# Minibinder variants against UvsY

Target, UvsY: MNLETIQEMWSKDSIIDPDELHTASLDVPRLHSKYFQLYNDLKLLRARAKKVQQSVYHERHLYYSGKAEPEIYEKDPFPYKVREKDALQRYLDADEKLTTALLKVEYYDVMLDYLTDIIKVVQNRTFQIKNAIDWQKFIRGYDS

Starting binder: MSSSNSPYARLYRRLQRYKRDGESLEAFFDRIAEFARRNGSDDIEFLENLRPDLPTILRESAR

Computed backbone of the complex, before any changes:
């Protein structure tokens, strides 16, 4: 699941056929359920990714501080014990394992924000359809 | 939909924080994907799901 996939889904679902307004109105609960289910699935994935990110942060913090277990340093040598807070942060900012874990959380956050916007539009869809019906009545009333 | 803070523009700004100086976004992705592949983690699946968004991230950020 990525932003492109969500956008493709929404590009199809966002269409309201002006000749089928009653059908569009009746479909709103299905659309809400669809995007709310996806929102909940991604929220669970984000929670898992956040726990992993916190664990990786602790692990890498220990590693750069010289406090990891000896077998860690045998596999991946780091001959320094970084004690100064700003220096330690610079090593953490450059760490590829931590960067990937942080990016994963941030990407889920971006997708969840997008789904929130979609769900708000779906929740307001009844109003949009009512306006379209009122315009059609206005046009037809002038012809009759 | 509001277009003032598109999800792609938001993601672009966050990716800039993690890139190295002088590293292209494509090179950044290749570097972290190779790291994930070597570790055999499910992060490779995540990164491949994100990769199709990369062209749009770049386009939206240039505007």
């Amino acid at each position: 699941m990525n932003l492109e996939t969500i956008q493709e889904m929404w590009s199809k679902d966002s269409i309201i056929d002006p000749d089928e307004l009653h059908t569009a109105s009746l479909d709103v609960p299905r659309l809400h359920s669809k995007y709310f289910q996806l929102y909940n699935d991604l929220k669970l994935l984000r929670a898992r990714a956040k726990k992993v990110q916190q664990s990786v942060y602790h692990e890498r913090h220990l590693y750069y501080s010289g406090k990891a277990e000896p077998e860690i340093y045998e596999k991946d040598p780091f001959p320094y014990k970084v004690r100064e807070k700003d220096a330690l942060q610079r090593y953490l900012d450059a760490d590829e394992k931590l960067t990937t874990a942080l990016l994963k959380v941030e990407y889920y956050d971006v997708m969840l924000d997008y789904l929130t916007d979609i769900i708000k539009v779906v929740q307001n869809r009844t109003f949009q359809i009512k306006n379209a019906i009122d315009w059609q009545k206005f046009i037809r009333g002038y012809d009759s | 939909m509001s277009s003032s803070n598109s999800p792609y523009a938001r993601l672009y700004r966050r990716l800039q924080r993690y890139k190295r100086d002088g590293e292209s976004l494509e090179a950044f992705f290749d570097r972290i994907a190779e790291f994930a592949r070597r570790n055999g983690s499910d992060d490779i699946e995540f990164l491949e799901n994100l990769r199709p968004d990369l062209p749009t991230i770049l386009r939206e950020s240039a505007r």

All structures and binding changes described here are computed predictions, not laboratory measurements.

1. L15H/Y18F/R31N edits the starting binder, the first baseline. Its Leu15 rests on target Leu103, Tyr18 touches target Thr99 and Leu102 and hydrogen-bonds to Glu106, and Arg31 pairs with target Glu96. The substitutions greatly reduce predicted affinity. No reliable bound arrangement emerges, so contacts cannot show which edit is responsible.

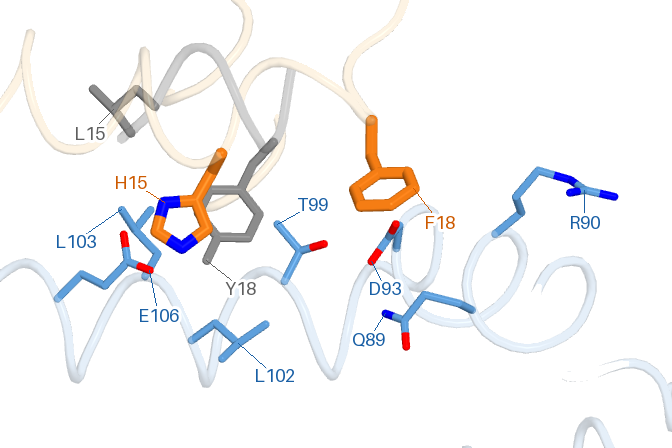
Y18F and L15H overlaid on the earlier pose near target Thr99, Leu102, Leu103 and Glu106, with old side chains gray, new ones orange and target residues blue. In every panel, a dashed line is a polar contact in that particular model; only those that persist from model to model count as bonds in the text.

2. R31K/L50H/P52L changes binder Arg31, the partner of target Glu96; Leu50, which lies against target Leu103 and Tyr107; and Pro52, which grazes target Asn2 and Glu4. Modelled binding suffers badly, and the binder's placement becomes uncertain. A polar histidine may suit the hydrophobic patch poorly, but that edit is not isolated.

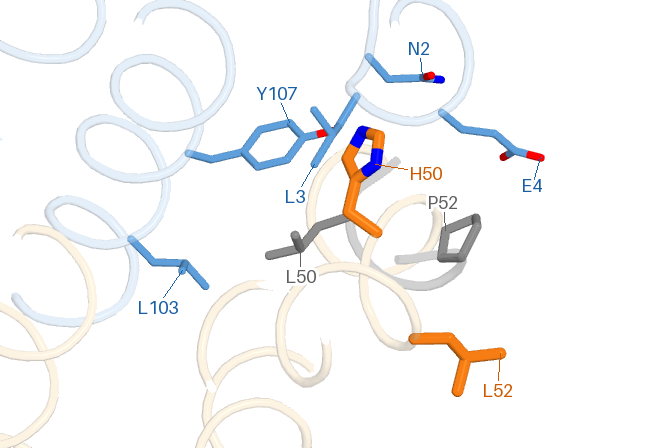
L50H and P52L with target Asn2, Glu4, Leu103 and Tyr107.

3. L15I replaces the binder's helix 1 leucine that contacts target Leu103. The predicted grip neither tightens nor loosens appreciably, and the baseline keeps leucine. Isoleucine reaches the same partner, suggesting that either hydrophobic shape serves.

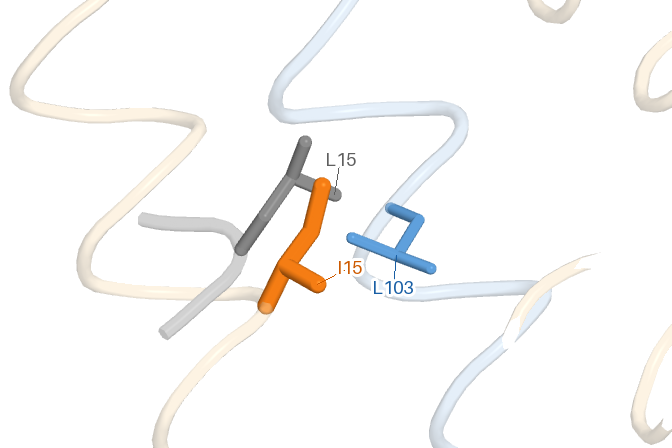
L15I beside target Leu103.

4. R14Q removes a helix 1 arginine that forms a salt bridge with target Glu106. In silico, affinity is about on par with the baseline, which stands. Glutamine still touches Glu106, and binder Arg10 gains contact with target Val110, so the charge at position 14 appears dispensable here.

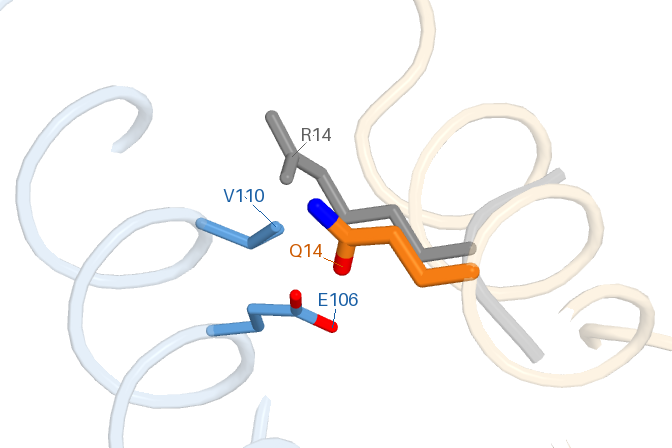
R14Q with target Glu106 and Val110.

5. L11V/R20Y/L47V alters binder Leu11, which touches target Tyr107; loop residue Arg20, which pairs with target Glu96; and Leu47, which brushes target Leu103. Following these edits, predicted binding is sharply reduced, with no dependable pose. Shorter hydrophobic side chains and the lost charge could both contribute.

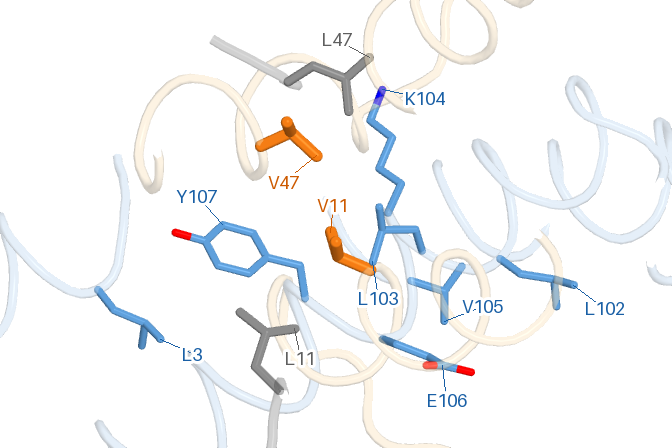
L11V and L47V overlaid on the earlier pose near target Leu3, Leu103 and Tyr107.

6. F46M exchanges a helix 3 ring lying against target Leu103, Lys104 and Tyr107. Computed affinity comes out far ahead, and this variant becomes the baseline. Methionine keeps the Lys104 and Tyr107 contacts. Binder Leu11 and Leu15 now reach target Glu106, and binder Phe29 reaches target Leu103, although hydrogen bonds to target Gln7 and Asn2 disappear. The slimmer, flexible side chain probably lets the other helices settle against the target.

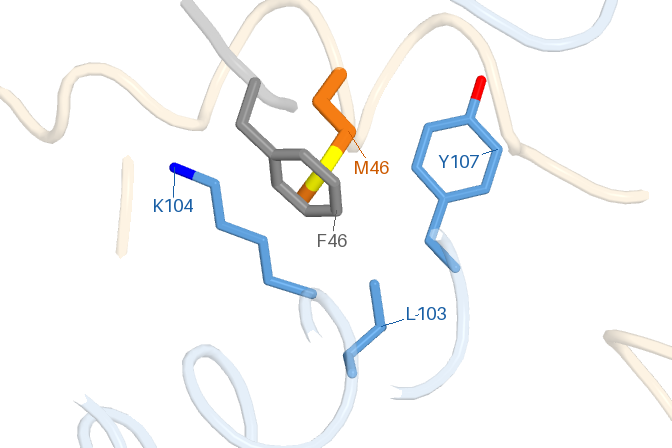
F46M among target Leu103, Lys104 and Tyr107.

7. M1Q/L11I/L15I changes binder Met1, which has no stable partner; Leu11, now against target Glu106, Tyr107 and Val110; and Leu15, against target Leu103 and Glu106. The substitutions reduce predicted affinity. The binder shifts, leaving Ile11 with only target Glu106 and Ile15 with only target Leu103, and salt bridges to target Asp113 and Asp117 break. Since L15I is tolerated in variant 3, position 11 is the likelier cause.

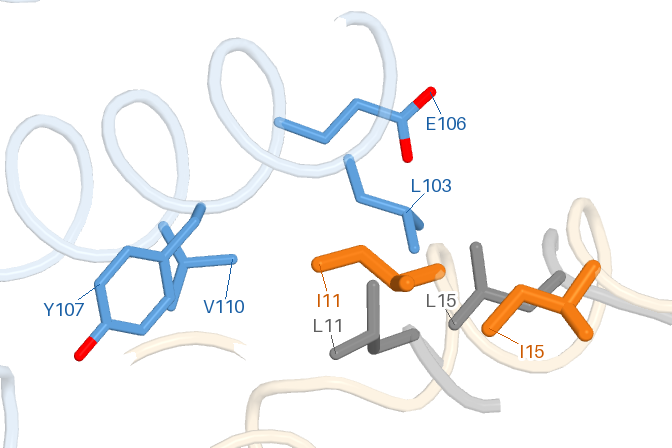
L11I and L15I near target Leu103, Glu106, Tyr107 and Val110, with the old binder overlaid on the new pose.

8. R14T/I32L/N39R replaces binder Arg14, which bridges to target Glu106, Asp109 and Asp113; Ile32, which touches target Glu96 and Thr99; and Asn39, which lacks a lasting contact. Modelled binding suffers greatly. In a shifted pose, Thr14 hydrogen-bonds to target Glu106, Leu32 keeps the same partners, and Arg39 meets target Lys97. Lost salt bridges and neighboring positive charges are both plausible costs.

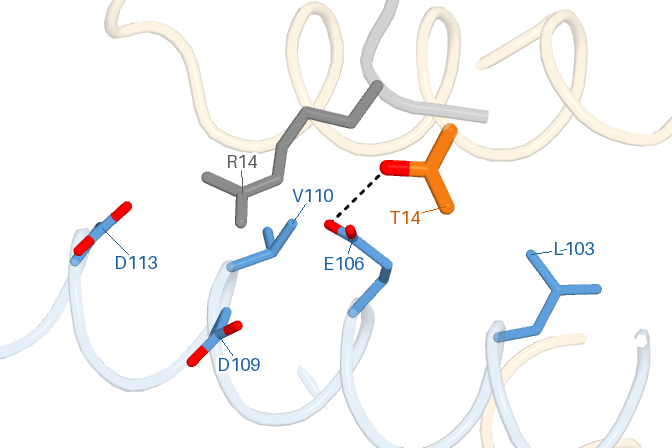
R14T with target Leu103, Glu106, Asp109 and Asp113.

9. Y18K removes the binder tyrosine that leans on target Leu102 and hydrogen-bonds to Glu106. The predicted grip loosens markedly. Lysine instead touches target Thr99 and engages Asp93 through a salt bridge and a hydrogen bond to its backbone. The binder moves and loses its bridges to target Asp113 and Asp117, so the new attachment may compete with the existing ones.

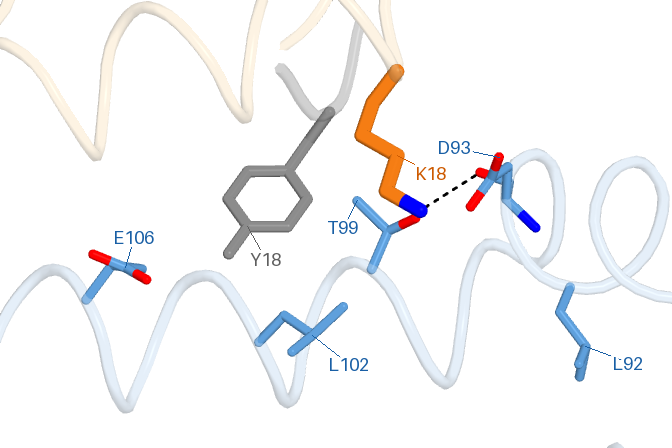
Y18K with target Asp93, Thr99, Leu102 and Glu106.

10. F29I replaces a helix 2 ring that contacts target Leu103. In silico, affinity declines relative to the baseline. Isoleucine makes no consistent target contact, and binder Leu11 and Leu15 lose target Glu106. The larger ring probably both reaches the target and supports nearby packing.

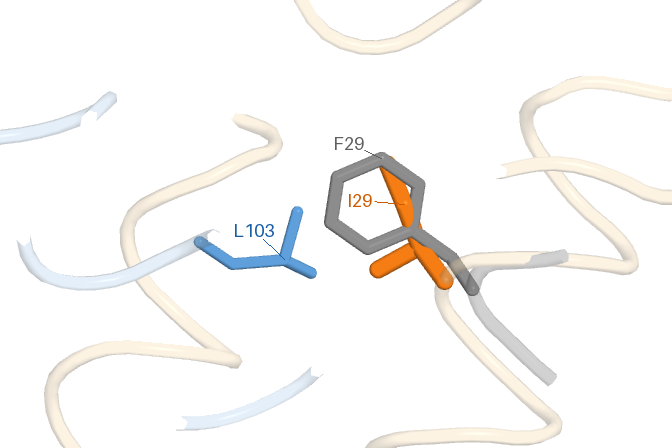
F29I with target Leu103.

11. F29L/R31H/L47A changes binder Phe29 and Leu47, both touching target Leu103, and binder Arg31, paired with target Glu96. Following these edits, expected binding is greatly reduced. Leu29 and Ala47 lose contact with the target, His31 only skims Glu96, and binder Arg20 also loses its bridge to that glutamate. The shorter side chains seem to lack reach, though their effects cannot be separated.

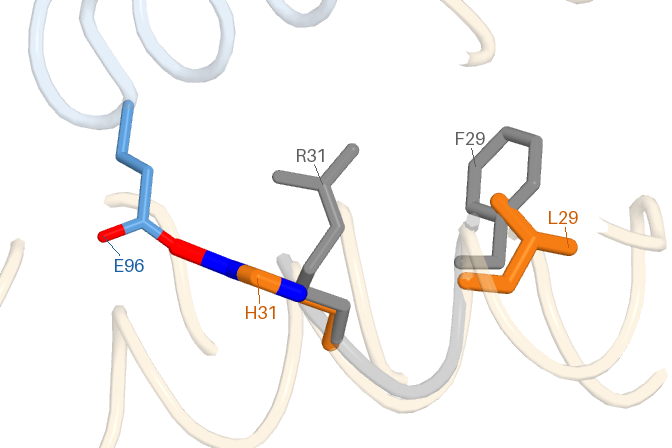
R31H and F29L with target Glu96, the old binder overlaid on the new pose.

12. N39R alone changes a helix 2 asparagine with no regular target partner. Computed affinity comes out far behind the baseline. The arginine sits near target Lys97, while binder Leu11 and Leu15 lose target Glu106 and binder Phe29 loses target Leu103. Charge repulsion may unsettle this particular pose.

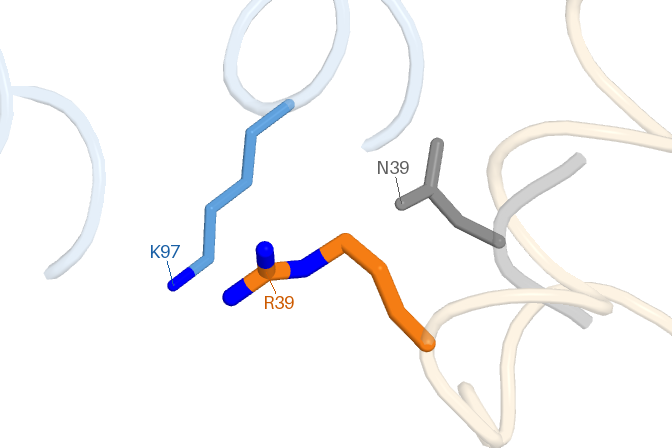
N39R near target Lys97.

13. L11I alone reshapes the binder leucine nestled against target Glu106, Tyr107 and Val110. The substitution strongly reduces predicted affinity and leaves no trustworthy pose. Branching next to the backbone may fit poorly here, although contacts do not explain why the loss is milder in variant 7.

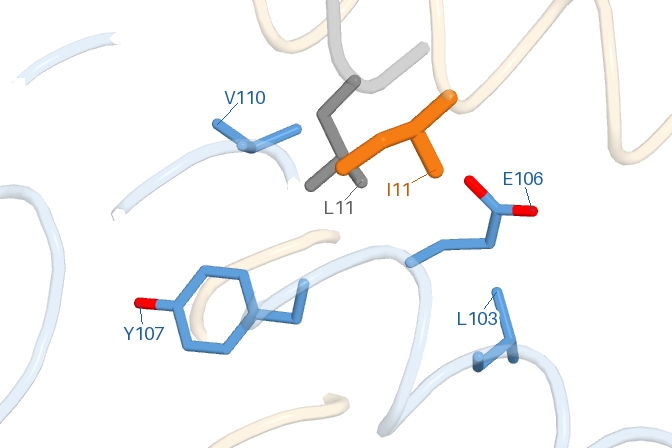
L11I with target Leu103, Glu106, Tyr107 and Val110.

14. R14T/Y18K/N39R changes binder Arg14, bridged to target Glu106, Asp109 and Asp113; Tyr18, against target Leu102 and Glu106; and the unengaged Asn39. Modelled binding improves, and all three edits join F46M in the baseline. Thr14 touches target Leu102 and hydrogen-bonds to Glu106, Lys18 touches target Thr99 and bonds to the Asp93 backbone, and Arg39 lies along target Lys97. The pose shifts, carrying binder Pro7 from target Leu3 and Tyr114 to Asp109, Val110 and Asp113. Y18K and N39R are each costly alone, so the gain depends on the combination. Threonine may take over the tyrosine's former role while freeing helix 1 to move where Lys18 fits.

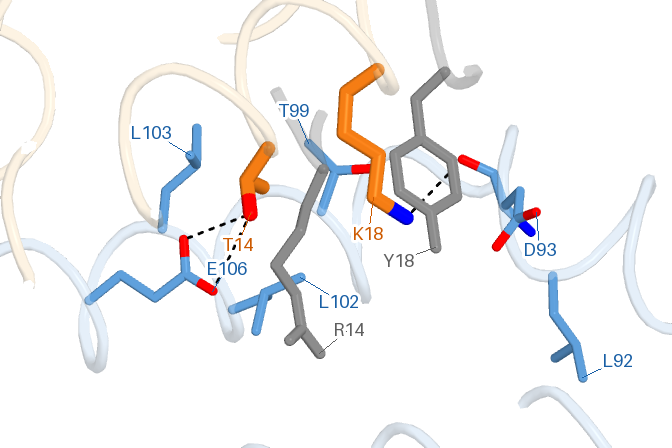
R14T and Y18K near target Asp93, Thr99, Leu102 and Glu106, with the old binder overlaid on the new pose.

15. L11I is applied to the new baseline, where binder Leu11 touches target Glu106 and Val110. The predicted grip loosens considerably. Isoleucine retains only Glu106, and binder Pro7 leaves its new partners and returns to target Leu3. Leucine's reach to target Val110 probably helps seat helix 1 in either pose.

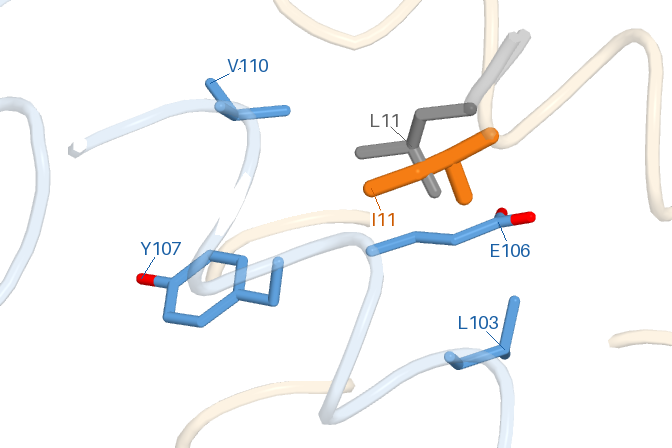
L11I near target Glu106, Tyr107 and Val110.

16. M1Q/I32L/F35A changes binder Met1, still without a stable partner; Ile32, now just brushing target Glu96 and Leu103; and Phe35, against target Glu96 and Lys97. In silico, affinity improves over the baseline, and the edits are kept. Leu32 contacts target Glu96 and Thr99, Ala35 keeps Glu96, and Gln1 remains unengaged. Binder Leu47 gains target Thr100, while binder Asp43 loses its bridge to target Lys104. Removing the ring may let helix 2 fit more snugly, but no single edit can be credited.

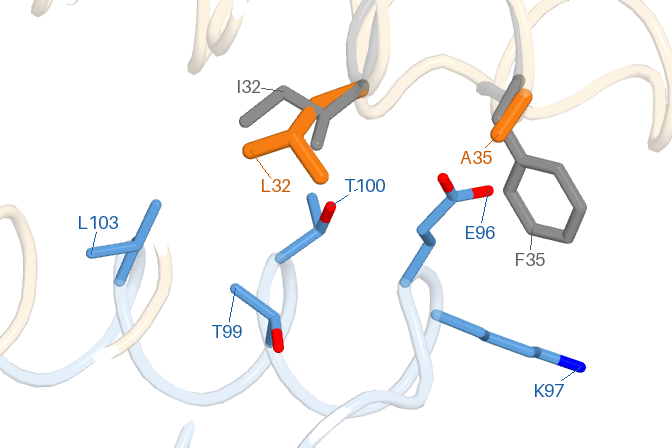
I32L and F35A with target Glu96, Lys97, Thr99 and Thr100.

Variant 16 is the best overall, with a confidently modelled interface and predicted binding far better than the start. It carries M1Q/R14T/Y18K/I32L/F35A/N39R/F46M.

Final binder: QSSSNSPYARLYRTLQRKKRDGESLEAFFDRLAEAARRRGSDDIEMLENLRPDLPTILRESAR

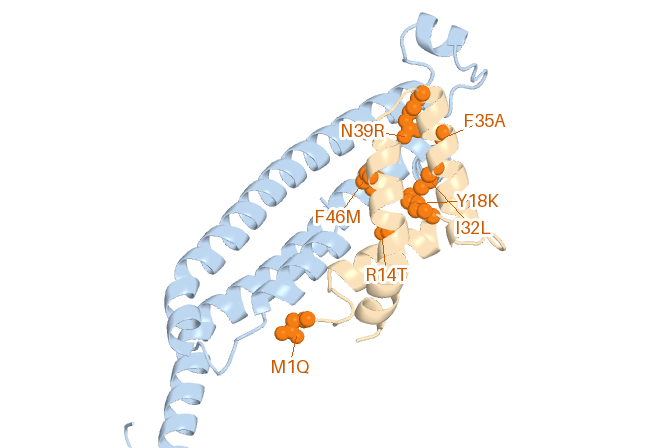
The final complex, with the target pale blue, the binder pale orange and side chains that differ from the start as orange spheres.

The predictions favor a binder that covers the UvsY helix from Asp93 to Asp113 with well-fitted hydrophobic side chains. The clearest preferences are flexible methionine over phenylalanine at binder position 46, against target Thr100, Leu103 and Lys104, and leucine at 11, against target Glu106 and Val110. Binder Leu15 and Leu50 cover target Leu103 and Tyr107, respectively. Around this core, binder Arg31 pairs with target Glu96, binder Arg10 pairs with target Asp109, and binder Asp53 hydrogen-bonds to target Tyr107 and the backbone of Leu3 and Glu4.

Other binder positions are favored as sets: small, polar Thr14 with the long, basic Lys18 and Arg39, and then Leu32 with a small Ala35. The predictions argue against isoleucine at 11, smaller replacements for Phe29, and Lys18 or Arg39 introduced alone. Shortening Leu47, replacing Arg31 and placing histidine at 15 or 50 also look risky, though these appear only among other edits. Overall fit seems to matter more to this target than keeping every salt bridge.